Interviewer: The target is a nucleoside triphosphate hydrolase.

Target sequence: MKNVIILNGAPGIGKDTIAEIISRKWEYKNLSFKQPMFAIARAVLGSADFARFTARYHDRKHKEVKCDFLGDRSPREFMIHISENFVKPTLGKNQFGKLLCDSALTSPFNCIVSDGGFDEEVEHVAAHEALNVFVVRLHRDSMTFEGDSRKHIRRPDLICDTYHELDFDMTTGEPEDDAQKILDMVSDVALKL

Starting binder: GDDDDGKVTKEEYEILKKALEAALKKAMDKGVDDFTDEEDDELAKHIFKFFAALEKKKKKKRR

Predicted starting complex, target first:
């Protein structure tokens, strides 16, 4: 049975770095709930404007600045527009979770996800009995979700044999050691099932 | 008129929806950075057809 690890932590806590290490060293497939939104953005904008969009989306100075090529939306607002005003109303609020589950089921590898943070994502993924799902809440003393729409996911009502929630305290400057410890913690739970 | 019947059948809507879902599944599996130009064009075609169908469904007769 496939293991799916969902890293759930504040912006800047290092979850993308952890996911990259686990993917590279232990052959986990890196999946993202946002991938369909980026694909829609690329198709709608074309490659040149998509490159402008992604550069601004990943730059804290520009992510909140309105752009004429995005219909007077900031990069953040444009992604929200795709999600809330196109995908969810037309394809369903569970579409992102469904797409991720379908990809995990067809993958020959275990999966790591670095962009978890919404109950709707977890509700669909946790209901999928063919996957062992581990939400790993990441902690670091100075890090909060302030200014972000995401949160630490706490769904004790969903815990079962195939859905677990774990907590991990990040170590400053030790991302490879943290990645190993996260994977060991998940593996310990999976072996007891 | 520029919107002959102004409607999309339930069957047409479901066909367009399934085509879009399949294209998004491919993007999820492969990642958008690995799309070919043909895959980009195909996704864009499905999105624009779906939007056009939605606009006809929402509007009665508008110029």
């Amino acid at each position: 049975m496939k293991n799916v690890i969902i890293l759930n932590g504040a912006p800047g806590i290092g979850k993308d770095t952890i996911a990259e290490i686990i993917s590279r060293k232990w052959e986990y497939k890196n999946l993202s709930f946002k991938q369909p939104m980026f694909a829609i953005a690329r198709a709608v904008l074309g490659s040149a404007d998509f490159a402008r969009f992604t550069a601004r989306y990943h730059d804290r100075k520009h992510k909140e600045v309105k752009c004429d090529f995005l219909g007077d939306r900031s990069p953040r607002e444009f992604m929200i527009h795709i999600s809330e005003n196109f995908v969810k109303p037309t394809l369903g609020k569970n579409q992102f979770g469904k797409l991720l589950c379908d990809s995990a089921l067809t993958s020959p590898f275990n999966c790591i996800v670095s962009d978890g943070g919404f109950d709707e994502e977890v509700e669909h993924v946790a209901a999928h009995e063919a996957l062992n799902v581990f939400v790993v809440r990441l902690h670091r003393d100075s890090m909060t979700f302030e200014g972000d729409s995401r949160k630490h996911i706490r769904r004790p009502d969903l815990i079962c044999d195939t859905y677990h929630e774990l907590d991990f305290d990040m170590t400053t400057g030790e991302p490879e050691d943290d990645a190993q410890k996260i994977l060991d913690m998940v593996s310990d739970v999976a072996l007891k099932l | 008129g520029d919107d002959d019947d102004g409607k999309v059948t339930k069957e047409e809507y479901e066909i367009l929806k399934k085509a879009l879902e399949a294209a998004l599944k491919k993007a999820m599996d492969k990642g958008v950075d690995d799309f070919t130009d043909e895959e980009d064009d195909e996704l864009a075609k499905h999105i624009f057809k779906f939007f056009a169908a939605l606009e006809k469904k929402k509007k009665k007769k508008r110029r």

Designer: All the structures and binding outcomes here are computed predictions, and none has been measured.

Interviewer: With L20W, is the binder predicted to become less sticky toward the target?

Designer: Yes, less sticky. Leu20, in the binder's first helix, rests against the target's Phe86 and Leu91. With tryptophan there, no reliable bound arrangement emerges. The large ring probably needs more room than this hydrophobic patch offers. The starting design remains the baseline.

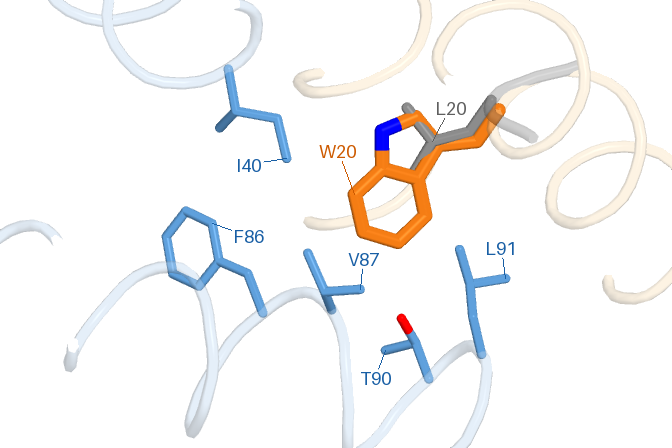
L20W near the target's Ile40, Phe86, Val87, Thr90 and Leu91, with the old side chain gray, the new one orange and target residues blue. These views use one predicted model apiece and draw its polar contacts as dashes; a bond that most other predictions lack is treated as absent in the text.

Interviewer: Suppose D29T were present. Would we expect a poorer binder?

Designer: Yes, a poorer one is predicted. The binder's Asp29, in the first helix, hydrogen bonds to the target's Ser103 and, through a backbone bond, to its Lys29. The threonine variant cannot be placed with confidence. Threonine is uncharged and less comfortable in a helix, and either could matter.

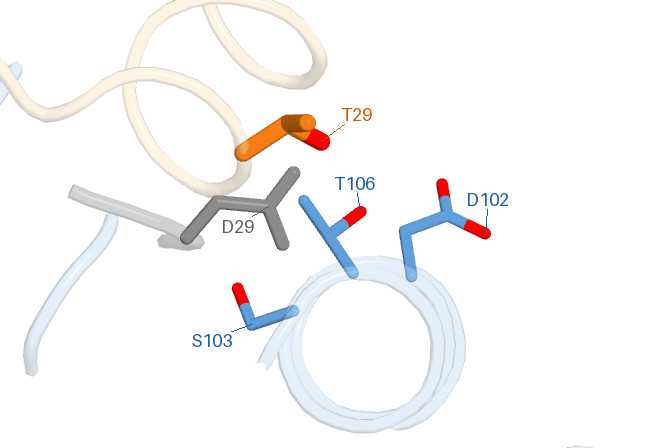
D29T beside the target's Asp102, Ser103 and Thr106.

Interviewer: Is the M28W candidate predicted to bind more strongly?

Designer: No, it appears to bind more weakly. The binder's Met28 nestles among the target's Pro36, Leu99, Leu100 and Ser103, and tryptophan leaves the binding arrangement uncertain. Methionine can bend to follow an irregular surface, which a broad, rigid ring presumably cannot do here.

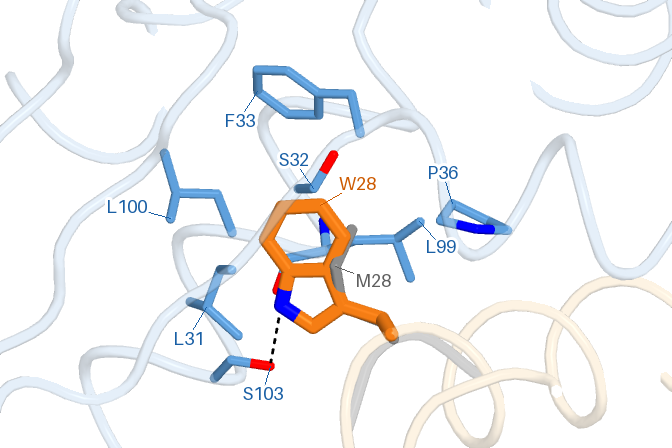
M28W among the target's Leu31, Ser32, Phe33, Pro36, Leu99, Leu100 and Ser103.

Interviewer: Does K25Q make the binder less sticky in the predictions?

Designer: No, it is predicted to become stickier. Lys25, in the binder's first helix, lies against the target's Asp102 without a salt bridge. Glutamine instead packs against the target's Leu99 and hydrogen bonds to its backbone, so a well-placed neutral amide seems more useful than the positive charge. Elsewhere, the binder's Glu21 picks up the target's Leu91, while its Tyr13 loses a hydrogen bond to the backbone of the target's Thr90. The K25Q candidate becomes the baseline.

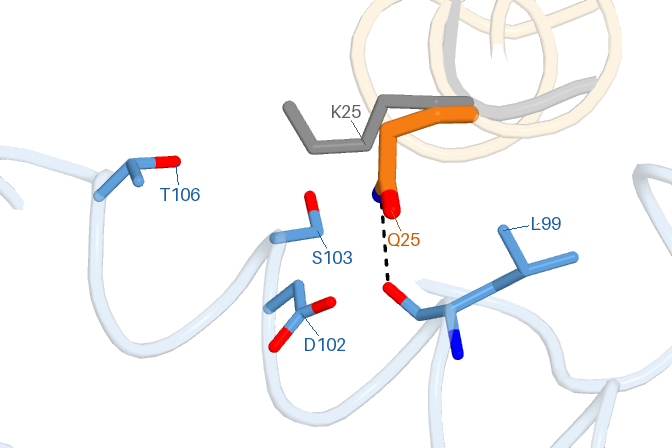
K25Q beside the target's Leu99, Asp102, Ser103 and Thr106.

Interviewer: Suppose we add E21V. Would the modelled binding be poorer?

Designer: No, about as good as before. Glu21, in the binder's first helix, leans on the target's Leu91, and valine does the same. That contact apparently has no need of a negative charge. The baseline keeps glutamate.

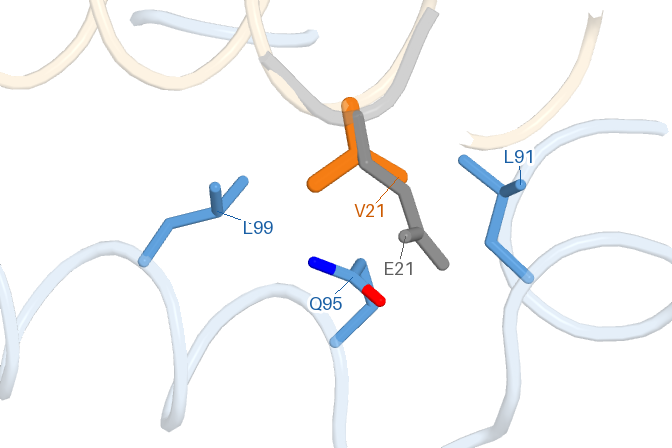
E21V near the target's Leu91, Gln95 and Leu99.

Interviewer: Is A27H predicted to strengthen binding?

Designer: No, it appears to weaken it greatly. Ala27, in the same binder helix, just grazes the target's Gln35 and Ala39. With histidine, the model finds no trustworthy placement. My inference is that alanine's small size lets the helix lie close, and a ring gets in the way.

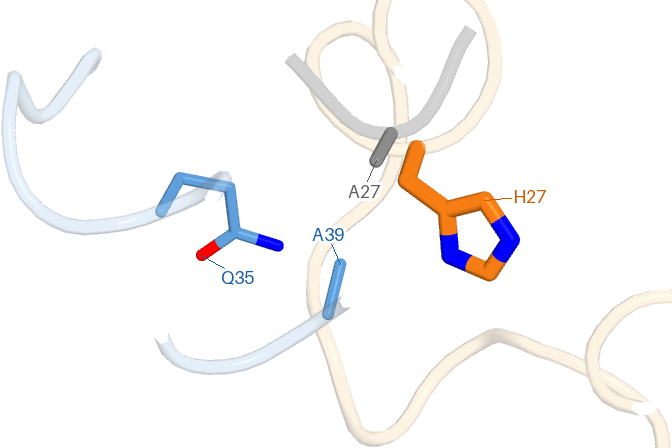
A27H facing the target's Gln35 and Ala39.

Interviewer: With E21F, is the binder expected to be less sticky?

Designer: Yes, less sticky in the prediction. The binder's Glu21 touches the target's Leu91, whereas phenylalanine lies against the target's Gln95 and Leu99. A bulky aromatic ring may suit this spot poorly, though the contacts alone do not explain the decline.

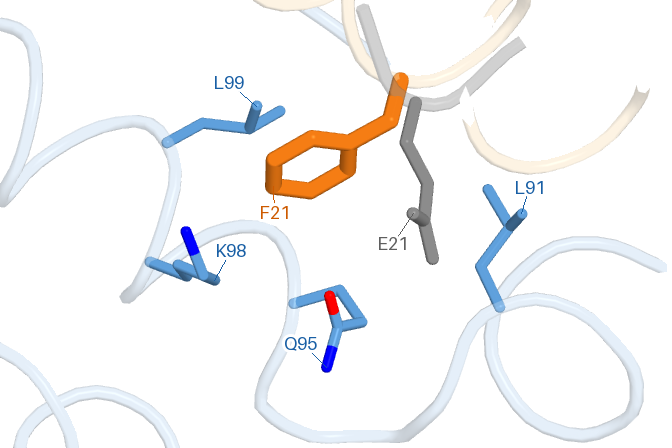
E21F near the target's Leu91, Gln95, Lys98 and Leu99.

Interviewer: And if D29K were present, would we expect a poorer binder?

Designer: Yes, a much poorer one is predicted. The binder's Asp29 hydrogen bonds with the target's Lys29 and Ser103, and the lysine variant has no dependable bound structure. It puts a long, positive side chain near a target lysine, so repulsion could explain why it fares worse than neutral threonine.

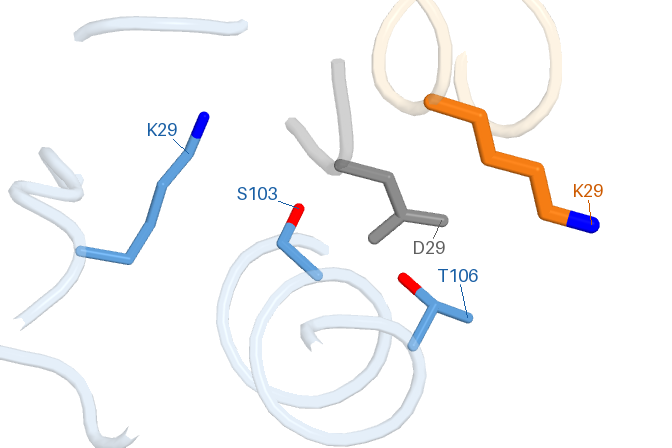
D29K near the target's Lys29, Ser103 and Thr106.

Interviewer: Is the E21L candidate predicted to bind more strongly?

Designer: No, it appears comparable. Leucine keeps glutamate's contact with the target's Leu91 and also reaches its Gln95, while the binder's Phe50 gains contact with that same Leu91. The extra packing brings no clear benefit, so the baseline stands.

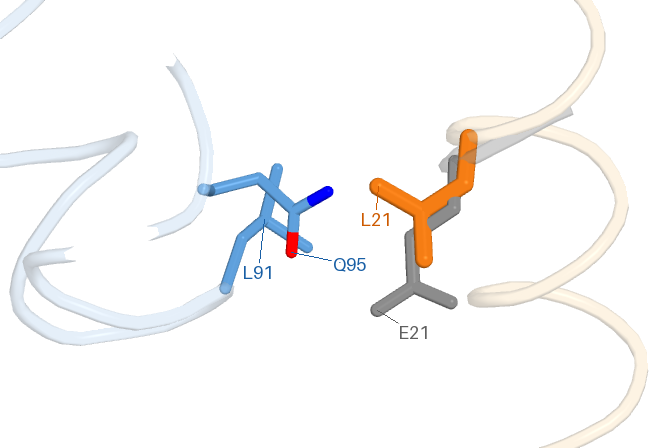
E21L beside the target's Leu91 and Gln95.

Interviewer: Does D2P lower the predicted stickiness?

Designer: No, it comes out equally sticky. Position 2 is in a loop at the start of the binder, where neither aspartate nor proline makes lasting contact with the target. Stiffening the chain there seems to matter little, and the edit is not kept.

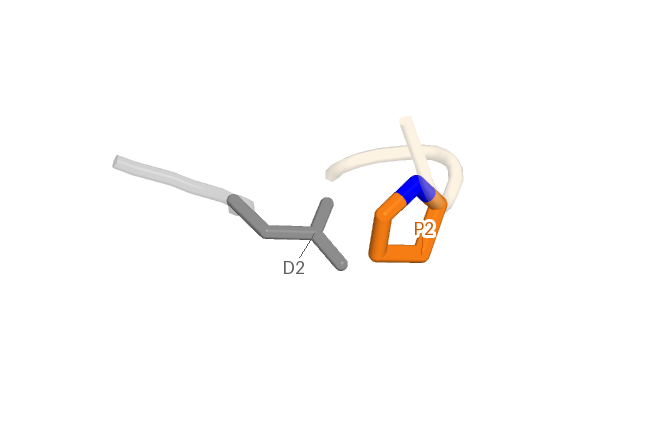
D2P, with the old binder laid onto the new pose and no target residue close enough to draw.

Interviewer: Suppose L24N were present. Would predicted binding suffer?

Designer: Yes, severely. Leu24, in the binder's first helix, packs against the target's Pro36 and Ile40. Asparagine touches the target's Pro36 and Leu99 and hydrogen bonds to its Gln35 and Ser103, but the whole binder shifts. The binder's Lys17 and Leu20 leave the target's Leu91, and Leu20 trades the target's Phe86 for Ile40, with the binder's Leu16 taking over at Phe86. The binder's Glu21 also ends up near the target's Asp102, another negative charge. The new hydrogen bonds apparently cannot make up for losing a hydrophobic anchor.

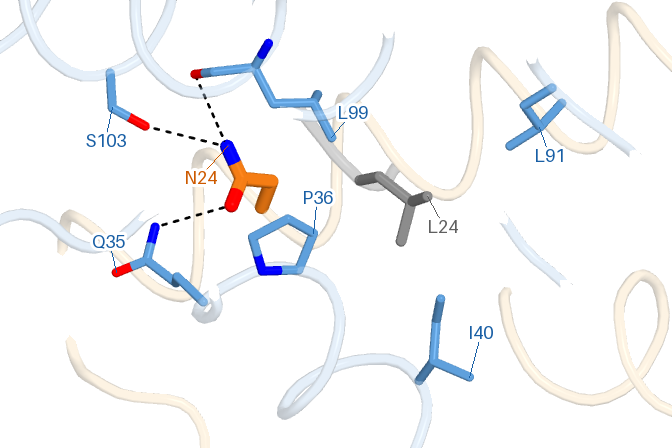
L24N among the target's Gln35, Pro36, Ile40, Leu91, Leu99 and Ser103.

Interviewer: Is the L54Y candidate predicted to bind more strongly?

Designer: Yes, it appears to. Leu54, in the binder's second helix, rests on the target's Thr90, and so does tyrosine. The binder's Ile47 now reaches the target's Phe86, and its Phe50 reaches the target's Leu91, although its Glu21 loses its packing there. The broader ring may help seat the second helix against this patch. L54Y joins K25Q in the baseline.

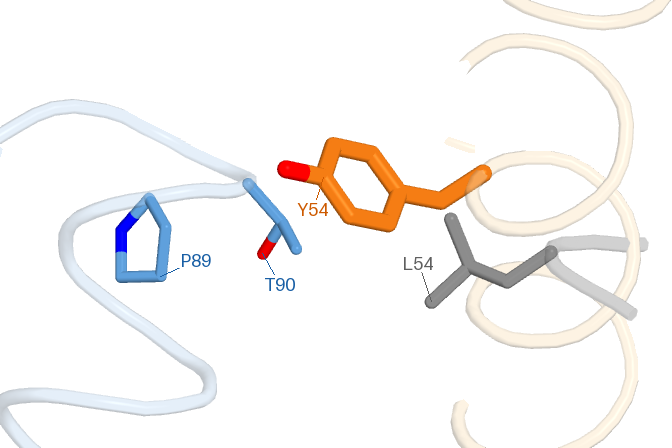
L54Y beside the target's Pro89 and Thr90.

Interviewer: With D40F, does the modelled binder become less sticky?

Designer: No, it is predicted to be stickier. Asp40, in the binder's second helix, lies against the target's Arg42 and forms a salt bridge with it. Phenylalanine packs on both that arginine and the target's Ala39, and the binder's Asp37 takes over the salt bridge. The likely benefit is added nonpolar packing with the charge still paired. Meanwhile the binder's Val32 gives up its packing and backbone hydrogen bond with Arg42 and packs on the target's Gln35, and the binder's Leu24 loses the target's Pro36. The baseline now carries K25Q+L54Y+D40F.

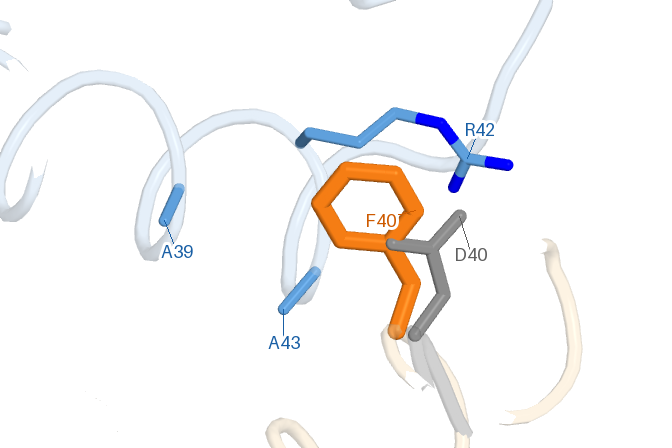
D40F beside the target's Ala39, Arg42 and Ala43.

Interviewer: Suppose E21Q were added. Would we expect a poorer binder?

Designer: No, the prediction is about as good as before. In this baseline, the binder's Glu21 only brushes the target's Leu91, Gln95 and Leu99. Glutamine packs against Leu91 and Gln95 and hydrogen bonds to the latter. That bond may simply replace one to water, for little net gain. Glutamate stays.

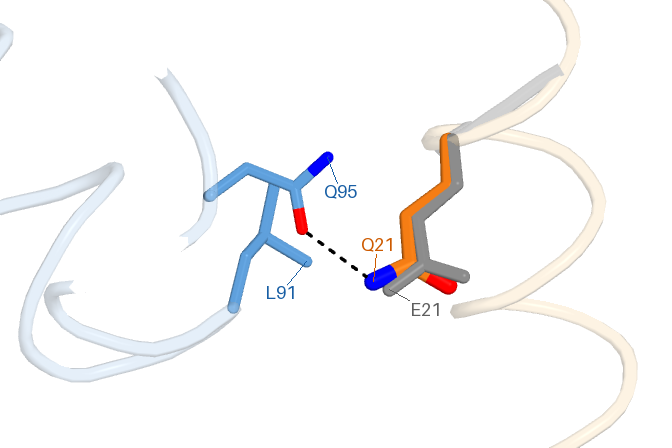
E21Q beside the target's Leu91 and Gln95.

Interviewer: Is L20S predicted to bind the target more strongly?

Designer: No, it appears to bind more weakly. The binder's Leu20 covers the target's Phe86 and Leu91, while serine holds no stable contact. The binder's Val32 and Leu43 also lose some packing, and gains by its Glu21, Leu24 and Phe48 do not compensate. Serine is probably too small and polar to fill leucine's place.

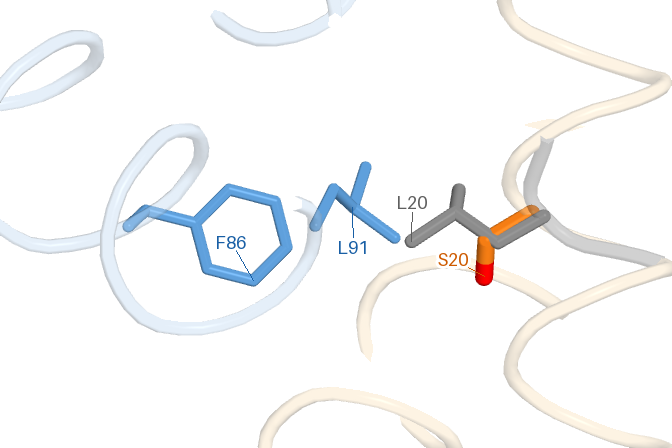
L20S near the target's Phe86 and Leu91.

Interviewer: With L20D, is the binder expected to be less sticky?

Designer: Yes, far less sticky in the prediction, and its placement becomes unreliable. Aspartate would put a charge where the binder's Leu20 meets the target's Phe86 and Leu91. Burying a charge against nonpolar side chains is costly, which could be why it fares worse than serine or tryptophan.

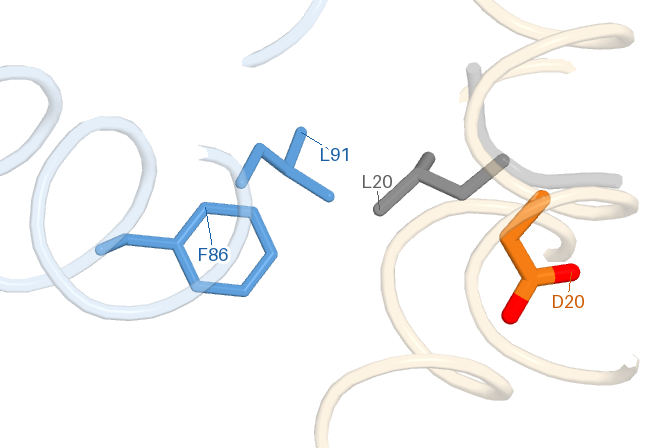
L20D near the target's Phe86 and Leu91, with the variant laid onto the earlier design's pose.

Interviewer: If A23H were present, would modelled binding be poorer?

Designer: No, about the same. Neither alanine nor histidine at this first-helix position stays in touch with the target, though the binder's Leu24 regains the target's Pro36. There seems to be room for a ring here, unlike at position 27. The baseline is unchanged.

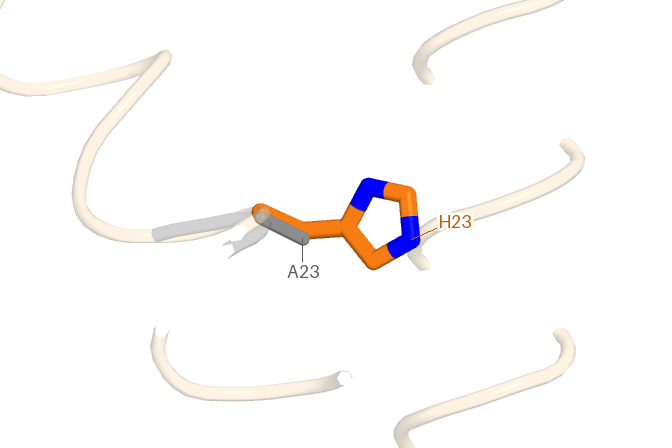
A23H, with no target residue close enough to draw.

Interviewer: Is the F51Y candidate predicted to bind more strongly?

Designer: No, it appears comparable. Phe51, in the binder's second helix, packs against the target's Phe86, and tyrosine preserves that contact. The ring presumably does the work, with the hydroxyl adding little. Phenylalanine stays.

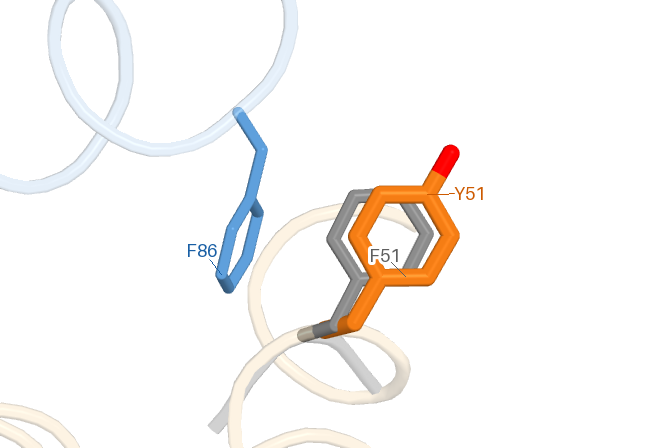
F51Y beside the target's Phe86.

Interviewer: Which design comes out best overall?

Designer: The one with K25Q+L54Y+D40F. It is predicted to bind far better than the starting design, and its interface is modelled with confidence.

Final binder: GDDDDGKVTKEEYEILKKALEAALQKAMDKGVDDFTDEEFDELAKHIFKFFAAYEKKKKKKRR

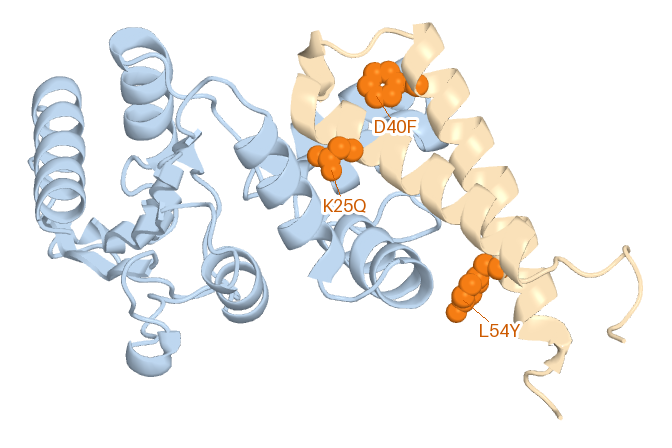
The whole final complex, with the target pale blue, the binder pale orange and the side chains that differ from the start shown as orange spheres.

Interviewer: What does this target want from a binder?

Designer: The predictions favor well-fitted hydrophobic side chains along the binder's first helix: Leu20 against the target's Phe86 and Leu91, Leu24 against its Ile40 and Leu99, and flexible Met28 against its Pro36, Leu99 and Leu100. Alongside them, they favor a small residue at 27, glutamine at 25 to bond with the backbone of the target's Leu99, and aspartate at 29 near the target's Lys29 and Ser103.

On the second helix, they favor aromatic rings: Phe40 on the target's Ala39 and Arg42, with the binder's Asp37 supplying the salt bridge, and Tyr54 on the target's Thr90. Either phenylalanine or tyrosine serves at 51. The binder's Val32, Leu43, Ala44, Ile47 and Phe50 add further packing, though no candidate tests them.

Binder positions 2 and 23 tolerate the edits tried, and 21 accepts valine, leucine or glutamine without clear gain. The predictions argue against tryptophan at 20 or 28, phenylalanine at 21, and serine at 20 or threonine at 29. They weigh most heavily against aspartate at 20, asparagine at 24, histidine at 27 and lysine at 29.